Designing a minibinder against the Idiomarina HPt domain

The target is the HPt domain from Idiomarina: MAEKSAIDTELLQQYVDTLGVEGVNSTLATFDGIIQSYAQLLHQAAKSRNEDELRKQAHKVKGACGSVGLTELSKLMEKVEKDEWEWPVAERLLIEWADAVIPHRRQIDAWLAEHH

The starting binder is: NLVTDAYFVAVVDELIDAAEKSGKKIGKLLLFLAIGLFEIQFGDDKDRRDINVDNPLDDLIDYFDRKAKKVSDPTVKRIYRRIRDAYKVLRAQ

The predicted pose of the binder on its target:
């Protein structure tokens, strides 16, 4: 069974090596400033049963999460974007994503503090 | 939203600057980061293609060239052109 990891520490280390911890923190602050509004946009698309809009927003959230090393959040959005699902399953994926955002994002800060 | 559009674009520009000054491997990672951040705020997603660090550079150059041509907002067009051109810099290494 493939190991699941909330964050991609190899990617984050490459960013730290290039940008410094301050540059990574600035980039993460930019991510933080917009990601909470996307949780609401995902919810609104699901509430209105707008499948195409949900998949479009999930694609964008998947890319942003992946780019900052939030691998599990990115995988959840990939399922929302690409899987064949019924609405109860999509809603459970969105709840799982929403519940995981803060704890997984905090793991990046904990990792940065531990290694830098 | 606590981040202004101007500050957001400045952060993306700095990542692209860093990518252009980096080796091919690190530059691809920094462009991947810049794209992920930029697309969530400004992407229109009519073309829902995956962008990965390992995509062929010629495909990425063509993709961002096409996105720049389709968009009318001059700031968005400029950033897509910068991303396209940064991939060209990396390809030339």
């Amino acid at each position: 069974m493939a190991e699941k990891s909330a964050i991609d520490t190899e990617l984050l280390q490459q960013y730290v090596d290039t940008l410094g911890v301050e540059g990574v923190n600035s980039t993460l602050a930019t991510f933080d400033g917009i990601i909470q509004s996307y949780a609401q946009l995902l919810h609104q698309a699901a509430k209105s049963r707008n499948e195409d809009e949900l998949r479009k927003q999930a694609h964008k959230v998947k890319g942003a999460c992946g780019s900052v090393g939030l691998t599990e959040l990115s995988k959840l959005m990939e399922k929302v974007e690409k899987d064949e699902w019924e609405w109860p399953v999509a809603e459970r994926l969105l709840i799982e994503w929403a519940d995981a955002v803060i704890p997984h994002r905090r793991q990046i800060d904990a990792w940065l503090a531990e290694h830098h | 939203n606590l981040v202004t559009d101007a500050y957001f674009v400045a952060v993306v520009d700095e990542l692209i600057d860093a990518a252009e000054k980096s080796g091919k491997k690190i530059g691809k990672l920094l462009l991947f980061l810049a794209i992920g951040l930029f697309e969530i705020q400004f992407g229109d997603d009519k073309d829902r293609r995956d962008i990965n660090v390992d995509n062929p550079l010629d495909d990425l150059i063509d993709y961002f060239d096409r996105k720049a041509k389709k968009v009318s907002d001059p700031t968005v067009k400029r950033i897509y052109r910068r991303i396209r051109d940064a991939y060209k810099v990396l390809r030339a290494q």

Every structure and outcome here is computed, and none has been confirmed by experiment.

1. Problem: Describe the change in predicted affinity resulting from V to T at position 11 of the binder. Solution: Predicted affinity rises. In the binder's first helix, V11 only grazes target S26 and T30. Threonine is similar in size but carries a hydroxyl, and it both rests against T30 and hydrogen-bonds to it. That bond plausibly explains the gain, even though binder L30 loses touch with target T18. This mutant becomes the reference, the best design so far, on which new mutations are made and judged.

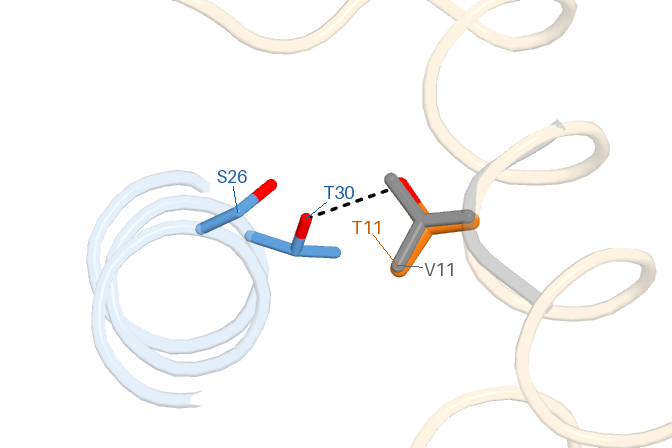
V to T at position 11, with the old side chain in gray, the new one in orange, and target S26 and T30 in blue. Throughout, dashed lines are the polar contacts of just the one model drawn; the text counts only contacts that most of the models share.

2. Problem: Is complex formation favoured or disfavoured by V to E at position 3? Solution: Neither; predicted formation is essentially unaffected. This site in the first helix makes no lasting contact with the target as either residue. Binder R48 gains a hydrogen bond to the backbone of target R55, without evident benefit. The reference stays.

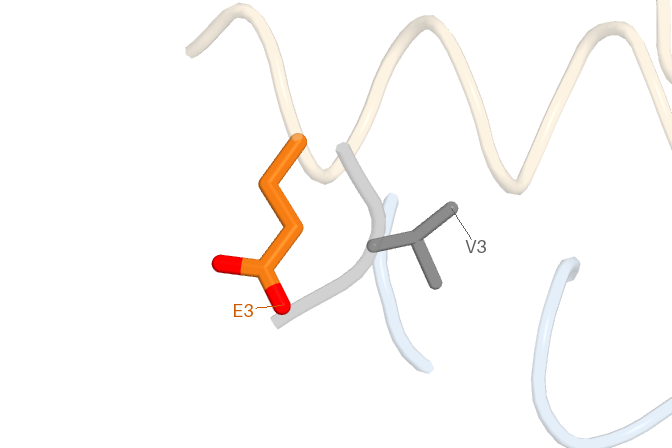
V to E at position 3, with the old binder laid onto the new pose and no target residue near enough to draw.

3. Problem: What's the verdict on I to E at position 40? Solution: Unfavourable, with far weaker predicted binding. From the second helix, binder I40 nestles among target I34, Y38, K60, V61 and A64, and shares a backbone hydrogen bond with Y38. The mutant cannot be placed reliably on the target. Burying a carboxylate in this largely nonpolar pocket probably costs too much, and the mutation is dropped.

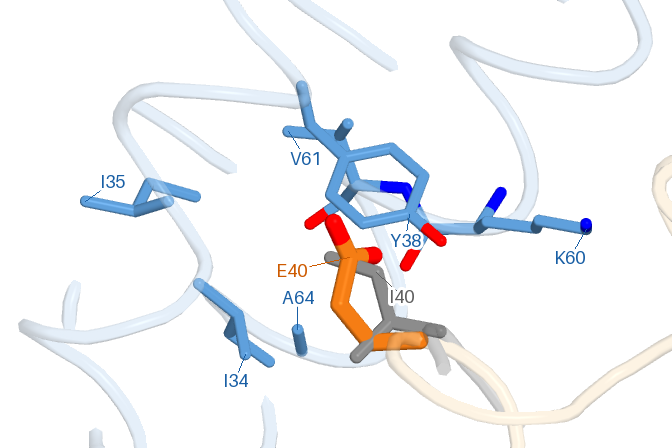
I to E at position 40, laid onto the earlier design's pose among target I34, I35, Y38, K60, V61 and A64.

4. Problem: Is the mutant with L to V at position 33 better, worse or a tie? Solution: Worse, by a large predicted margin. Binder L33, in the second helix, reaches target Y15, T27, S67 and V68, whereas valine keeps only Y15. The shorter, beta-branched side chain seems unable to fill the space, and renewed contact between binder L30 and target T18 does not compensate. L33 stays.

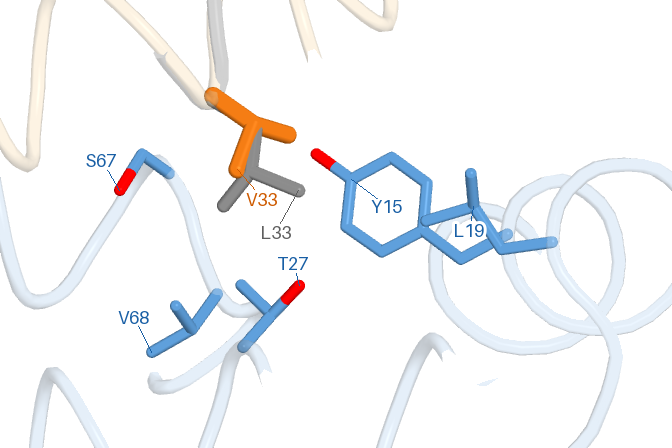
L to V at position 33, with target Y15, L19, T27, S67 and V68.

5. Problem: Would E to M at position 39 make the binder better? Solution: Probably not; the prediction looks far worse. Binder E39, in the second helix, merely brushes target K60, and the mutant has no trustworthy bound arrangement. So faint a contact does not explain so large a loss, although a negative charge near that lysine may matter. The reference keeps E39.

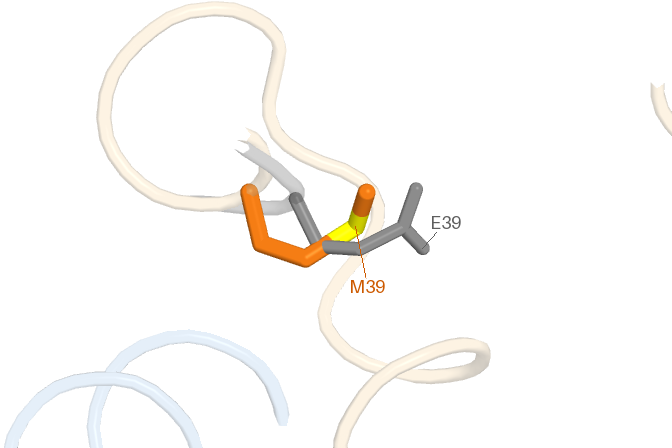
E to M at position 39, laid onto the earlier design's pose, with no target residue near enough to draw.

6. Problem: Would L to Y at position 30 be considered an affinity-maturing change? Solution: No, it severely erodes predicted affinity. Binder L30, in the second helix, lies against target L19, a natural pairing of aliphatic side chains. With tyrosine, the binder's placement becomes uncertain, perhaps because a rigid ring tipped with a hydroxyl cannot fit there. L30 is retained.

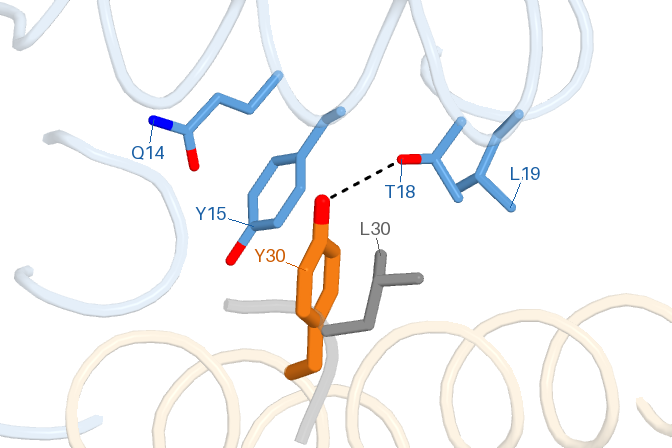
L to Y at position 30, with target Q14, Y15, T18 and L19.

7. Problem: How does predicted affinity respond to R to A at position 48? Solution: It falls. R48 extends from a binder loop to lie along target K56 and H59, while alanine holds no steady contact at all. Arginine, with its long chain and charged tip, apparently offers this surface something a methyl group cannot. The reference is unchanged.

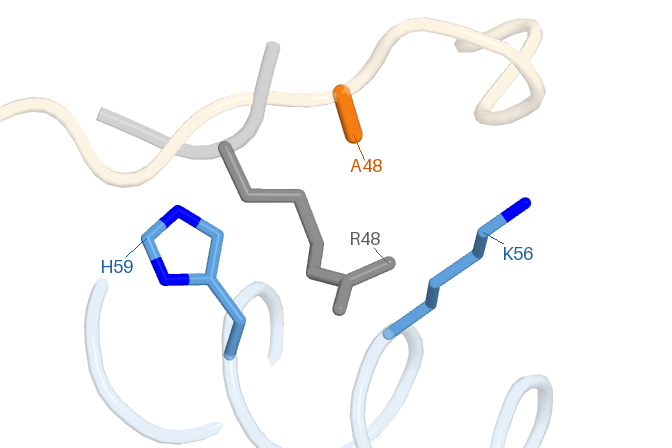
R to A at position 48, with target K56 and H59.

8. Problem: Does L to G at position 29 favour or disfavour complex formation? Solution: Formation is predicted to be strongly disfavoured. Binder L29 leans on target Q14, and the mutant finds no dependable position on the target. Glycine removes the side chain and also tends to loosen helices, so lost packing, a less stable second helix or both could be responsible. L29 stays.

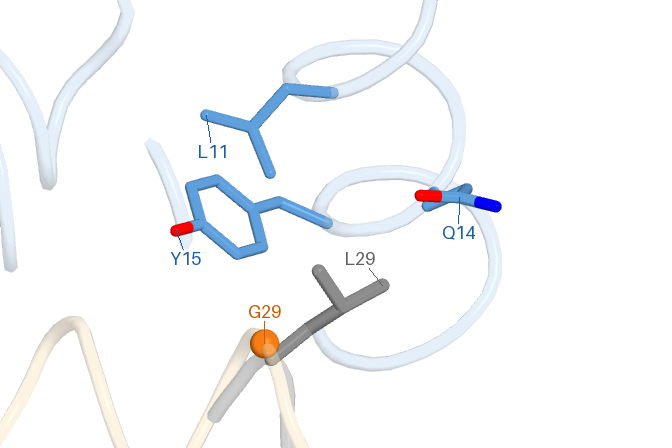
L to G at position 29, laid onto the earlier design's pose beside target L11, Q14 and Y15.

9. Problem: What's the verdict on D to Y at position 50? Solution: Unfavourable, with much weaker binding expected. In the binder's loop, D50 forms salt bridges with target K62 and K82, despite the like charge of target E81 nearby. Tyrosine trades these for contact with target H59. Elsewhere, binder I26 and L30 pick up target Q14 and T18 respectively, while binder L29 and F32 lose target Q14 and G66. The missing salt bridges are the likeliest cause, and D50 is kept.

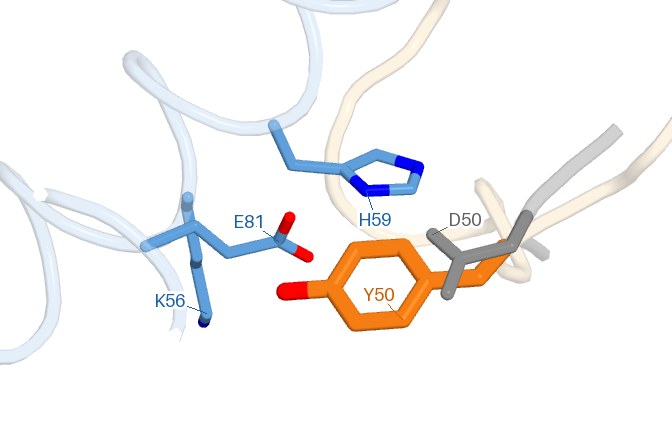
D to Y at position 50, with the old binder laid onto the new pose near target K56, H59 and E81.

10. Problem: Which tag fits I to L at position 40: better, worse or tie? Solution: Better, and the predicted gain is large. Leucine touches the same target residues as isoleucine, namely I34, Y38, K60, V61 and A64, and the backbone hydrogen bond with Y38 persists. The contacts alone therefore do not explain the gain. Leucine branches farther from the backbone, which may suit both the shape of this nonpolar pocket and the binder's helix. L40 joins T11 in the reference.

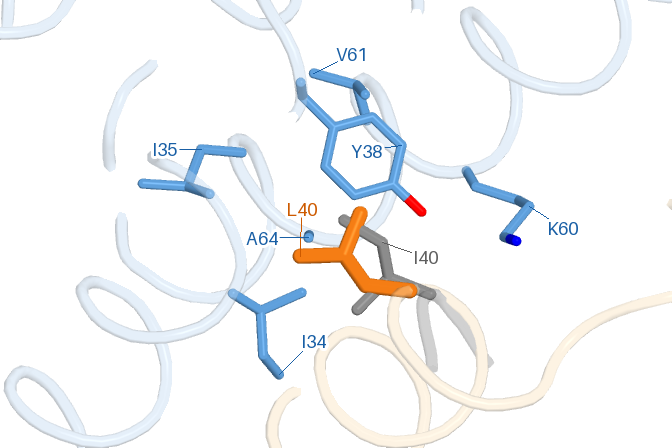
I to L at position 40, with target I34, I35, Y38, K60, V61 and A64.

11. Problem: Would R to H at position 48 improve the binder? Solution: Probably not; it is predicted to be worse. Histidine preserves this loop position's contact with target H59 but lets go of target K56. It is shorter than arginine and usually neutral, so it may lack the reach or charge that suits this site. R48 remains.

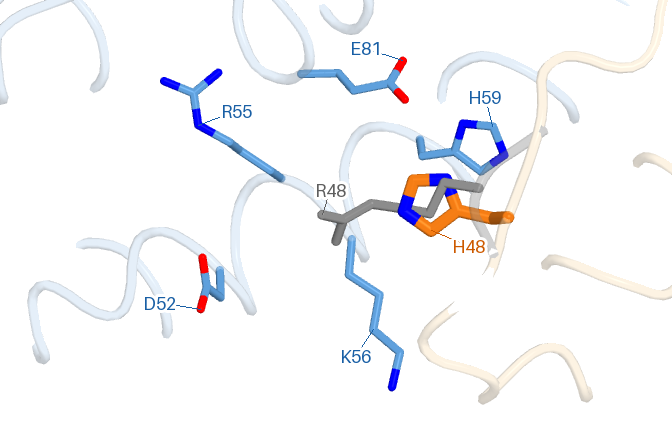
R to H at position 48, with target D52, R55, K56, H59 and E81.

12. Problem: Does I to M at position 26 count as an affinity-maturing change? Solution: No, predicted affinity stays about flat. Binder I26, early in the second helix, rests on target T18, and methionine reaches target Q14 as well. The cost of ordering a more flexible side chain may cancel the added contact. The reference keeps I26.

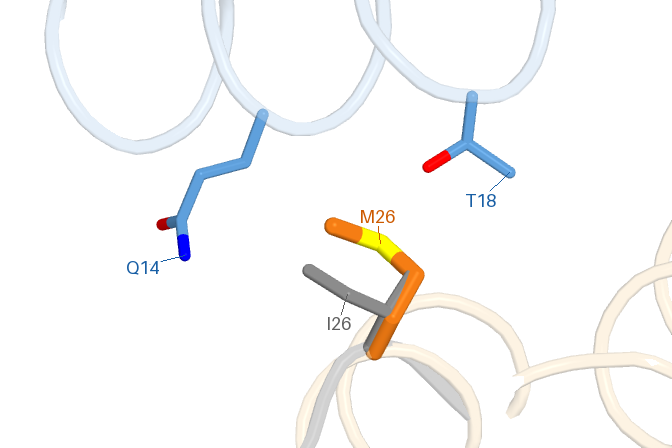
I to M at position 26, with target Q14 and T18.

13. Problem: What change in predicted affinity results from L to A at position 2? Solution: Predicted affinity holds roughly steady. At the very beginning of the binder's first helix, neither leucine nor alanine engages the target consistently, so trimming the side chain presumably takes nothing from the interface. The mutation is not carried forward.

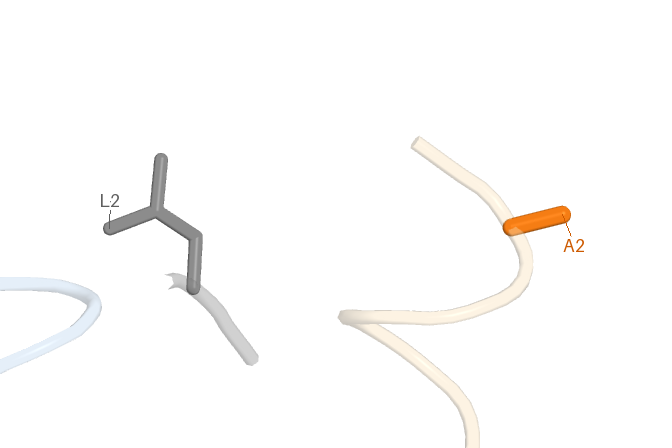
L to A at position 2, with the old binder laid onto the new pose and no target residue near enough to draw.

14. Problem: Is complex formation favoured or disfavoured by R to L at position 48? Solution: Disfavoured, according to the prediction. Leucine still lies against target K56 and H59, and even adds a backbone hydrogen bond with H59, so lost contacts cannot account for the result. Since alanine, histidine and leucine all fall short, arginine's positive charge on a long tether may be what matters, perhaps through attraction to nearby target D52. R48 stays.

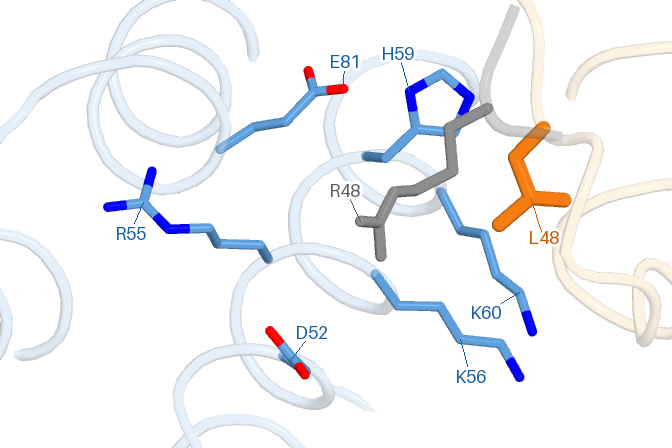
R to L at position 48, with target D52, R55, K56, H59, K60 and E81.

15. Problem: What's the verdict on F to V at position 32? Solution: Favourable: predicted binding improves. Binder F32, in the second helix, presses against target G66 and S67, while valine only skims S67. Reduced contact is no explanation in itself, but the ring may crowd this stretch of the target, and a smaller side chain may let the helix settle more comfortably. V32 enters the reference.

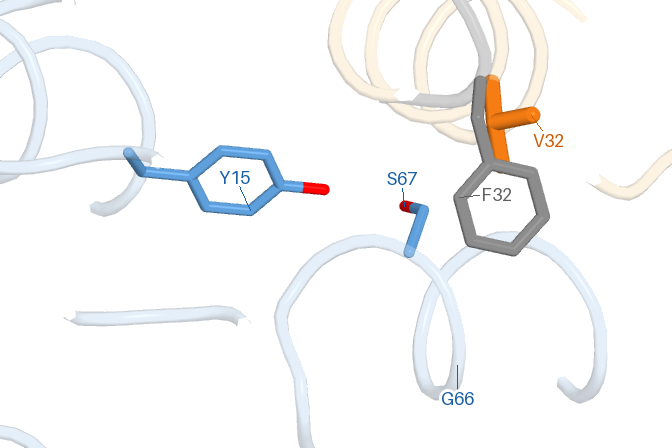
F to V at position 32, with target Y15, G66 and S67.

16. Problem: Is the mutant with Y to E at position 7 better, worse or a tie? Solution: A predicted tie. Binder Y7, in the first helix, has only glancing contact with target S26 and T30, and glutamate has none that lasts. In the loop, binder R48 gains a salt bridge with target D52 and contact with target R55, and binder R49 gains a backbone hydrogen bond with target H59. These additions bring no clear net benefit, and Y7 is retained.

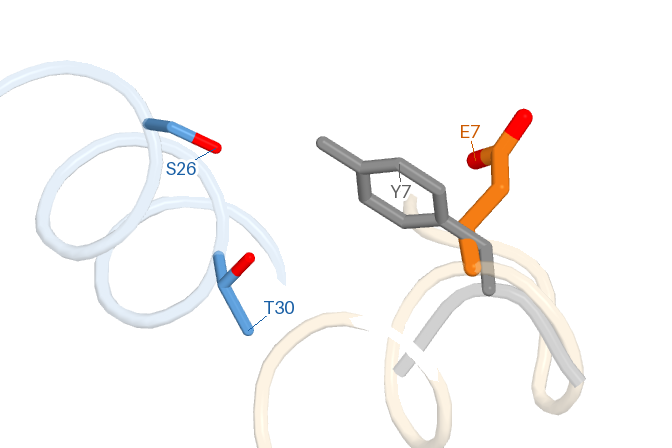
Y to E at position 7, with target S26 and T30.

17. Problem: Would L to F at position 37 make the binder better? Solution: Probably not; it looks far worse in the prediction. Binder L37, in the second helix, meets target F31. Phenylalanine touches target T27, T30 and V68 in addition, and binder Y7 comes to rest on target T30. The broader contact may reflect an oversized ring wedged into a space that leucine already fits. L37 stays.

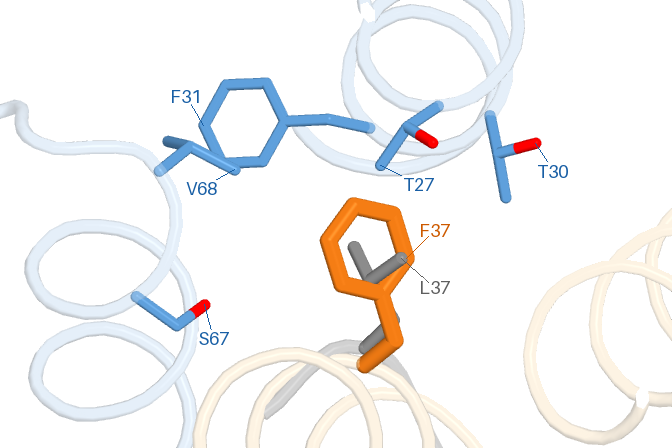
L to F at position 37, with target T27, T30, F31, S67 and V68.

18. Problem: Would F to V at position 8 be considered an affinity-maturing change? Solution: Yes, it raises predicted affinity. From the binder's first helix, both residues sit against target T30 and I34, so the contacts leave the gain unexplained. Valine may cover the same patch with less crowding. This mutant becomes the reference.

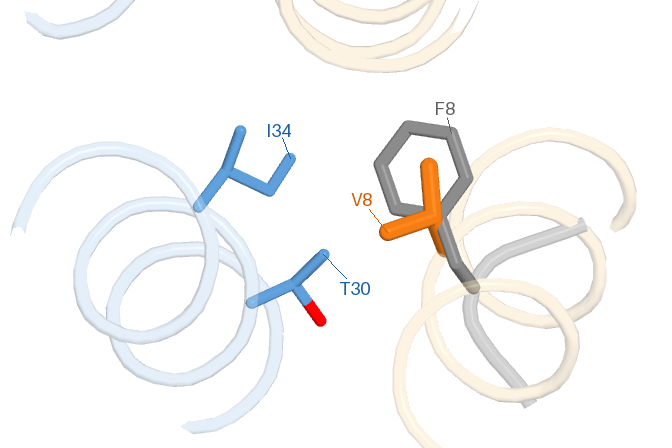
F to V at position 8, with target T30 and I34.

The best design overall carries V8, T11, V32 and L40. It is predicted to be far better than the starting binder, and its interface is modelled with confidence.

Its sequence is: NLVTDAYVVATVDELIDAAEKSGKKIGKLLLVLAIGLFELQFGDDKDRRDINVDNPLDDLIDYFDRKAKKVSDPTVKRIYRRIRDAYKVLRAQ

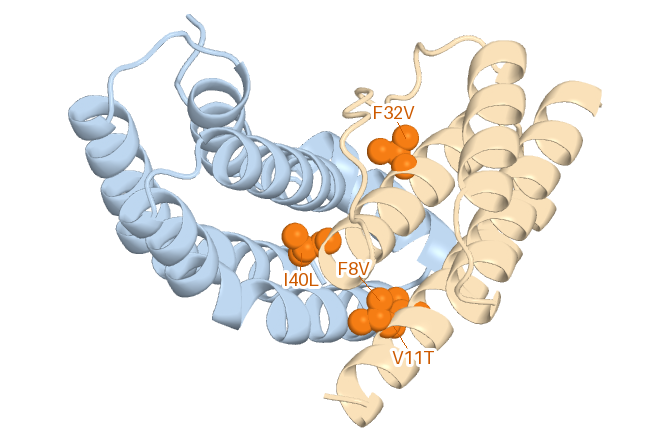
The whole final complex, with the target in pale blue, the binder in pale orange, and the side chains that differ from the start as orange spheres.

What, then, does this target want from a binder? The predictions favour a row of leucines along the second helix. Binder L29 meets target L11 and Q14; binder L30 meets target Y15 and L19; binder L33 meets target Y15, T27 and S67; and binder L37 meets target F31. Binder L40 fills the pocket of target I34, I35, Y38, K60, V61 and A64, where leucine is much preferred even to isoleucine. Beside this row, the predictions favour valine over phenylalanine at binder positions 8 and 32, and a threonine at 11 that hydrogen-bonds to target T30.

In the loop they favour complementary charges. In the final model, binder D50 pairs with target K62 and K82, binder R48 with target D52, and the untested binder D44 with target K56. Binder E39 also appears worth keeping, for reasons its contacts leave unclear, while the mutations tried at 2, 3, 7 and 26 make little difference.

The predictions argue against burying a charge at binder position 40, shortening the side chains at 29 or 33, placing aromatic rings at 30 or 37, and removing the charges at 39, 48 or 50. On this target they appear to reward a side chain's fit and charge more than the extent of its contact.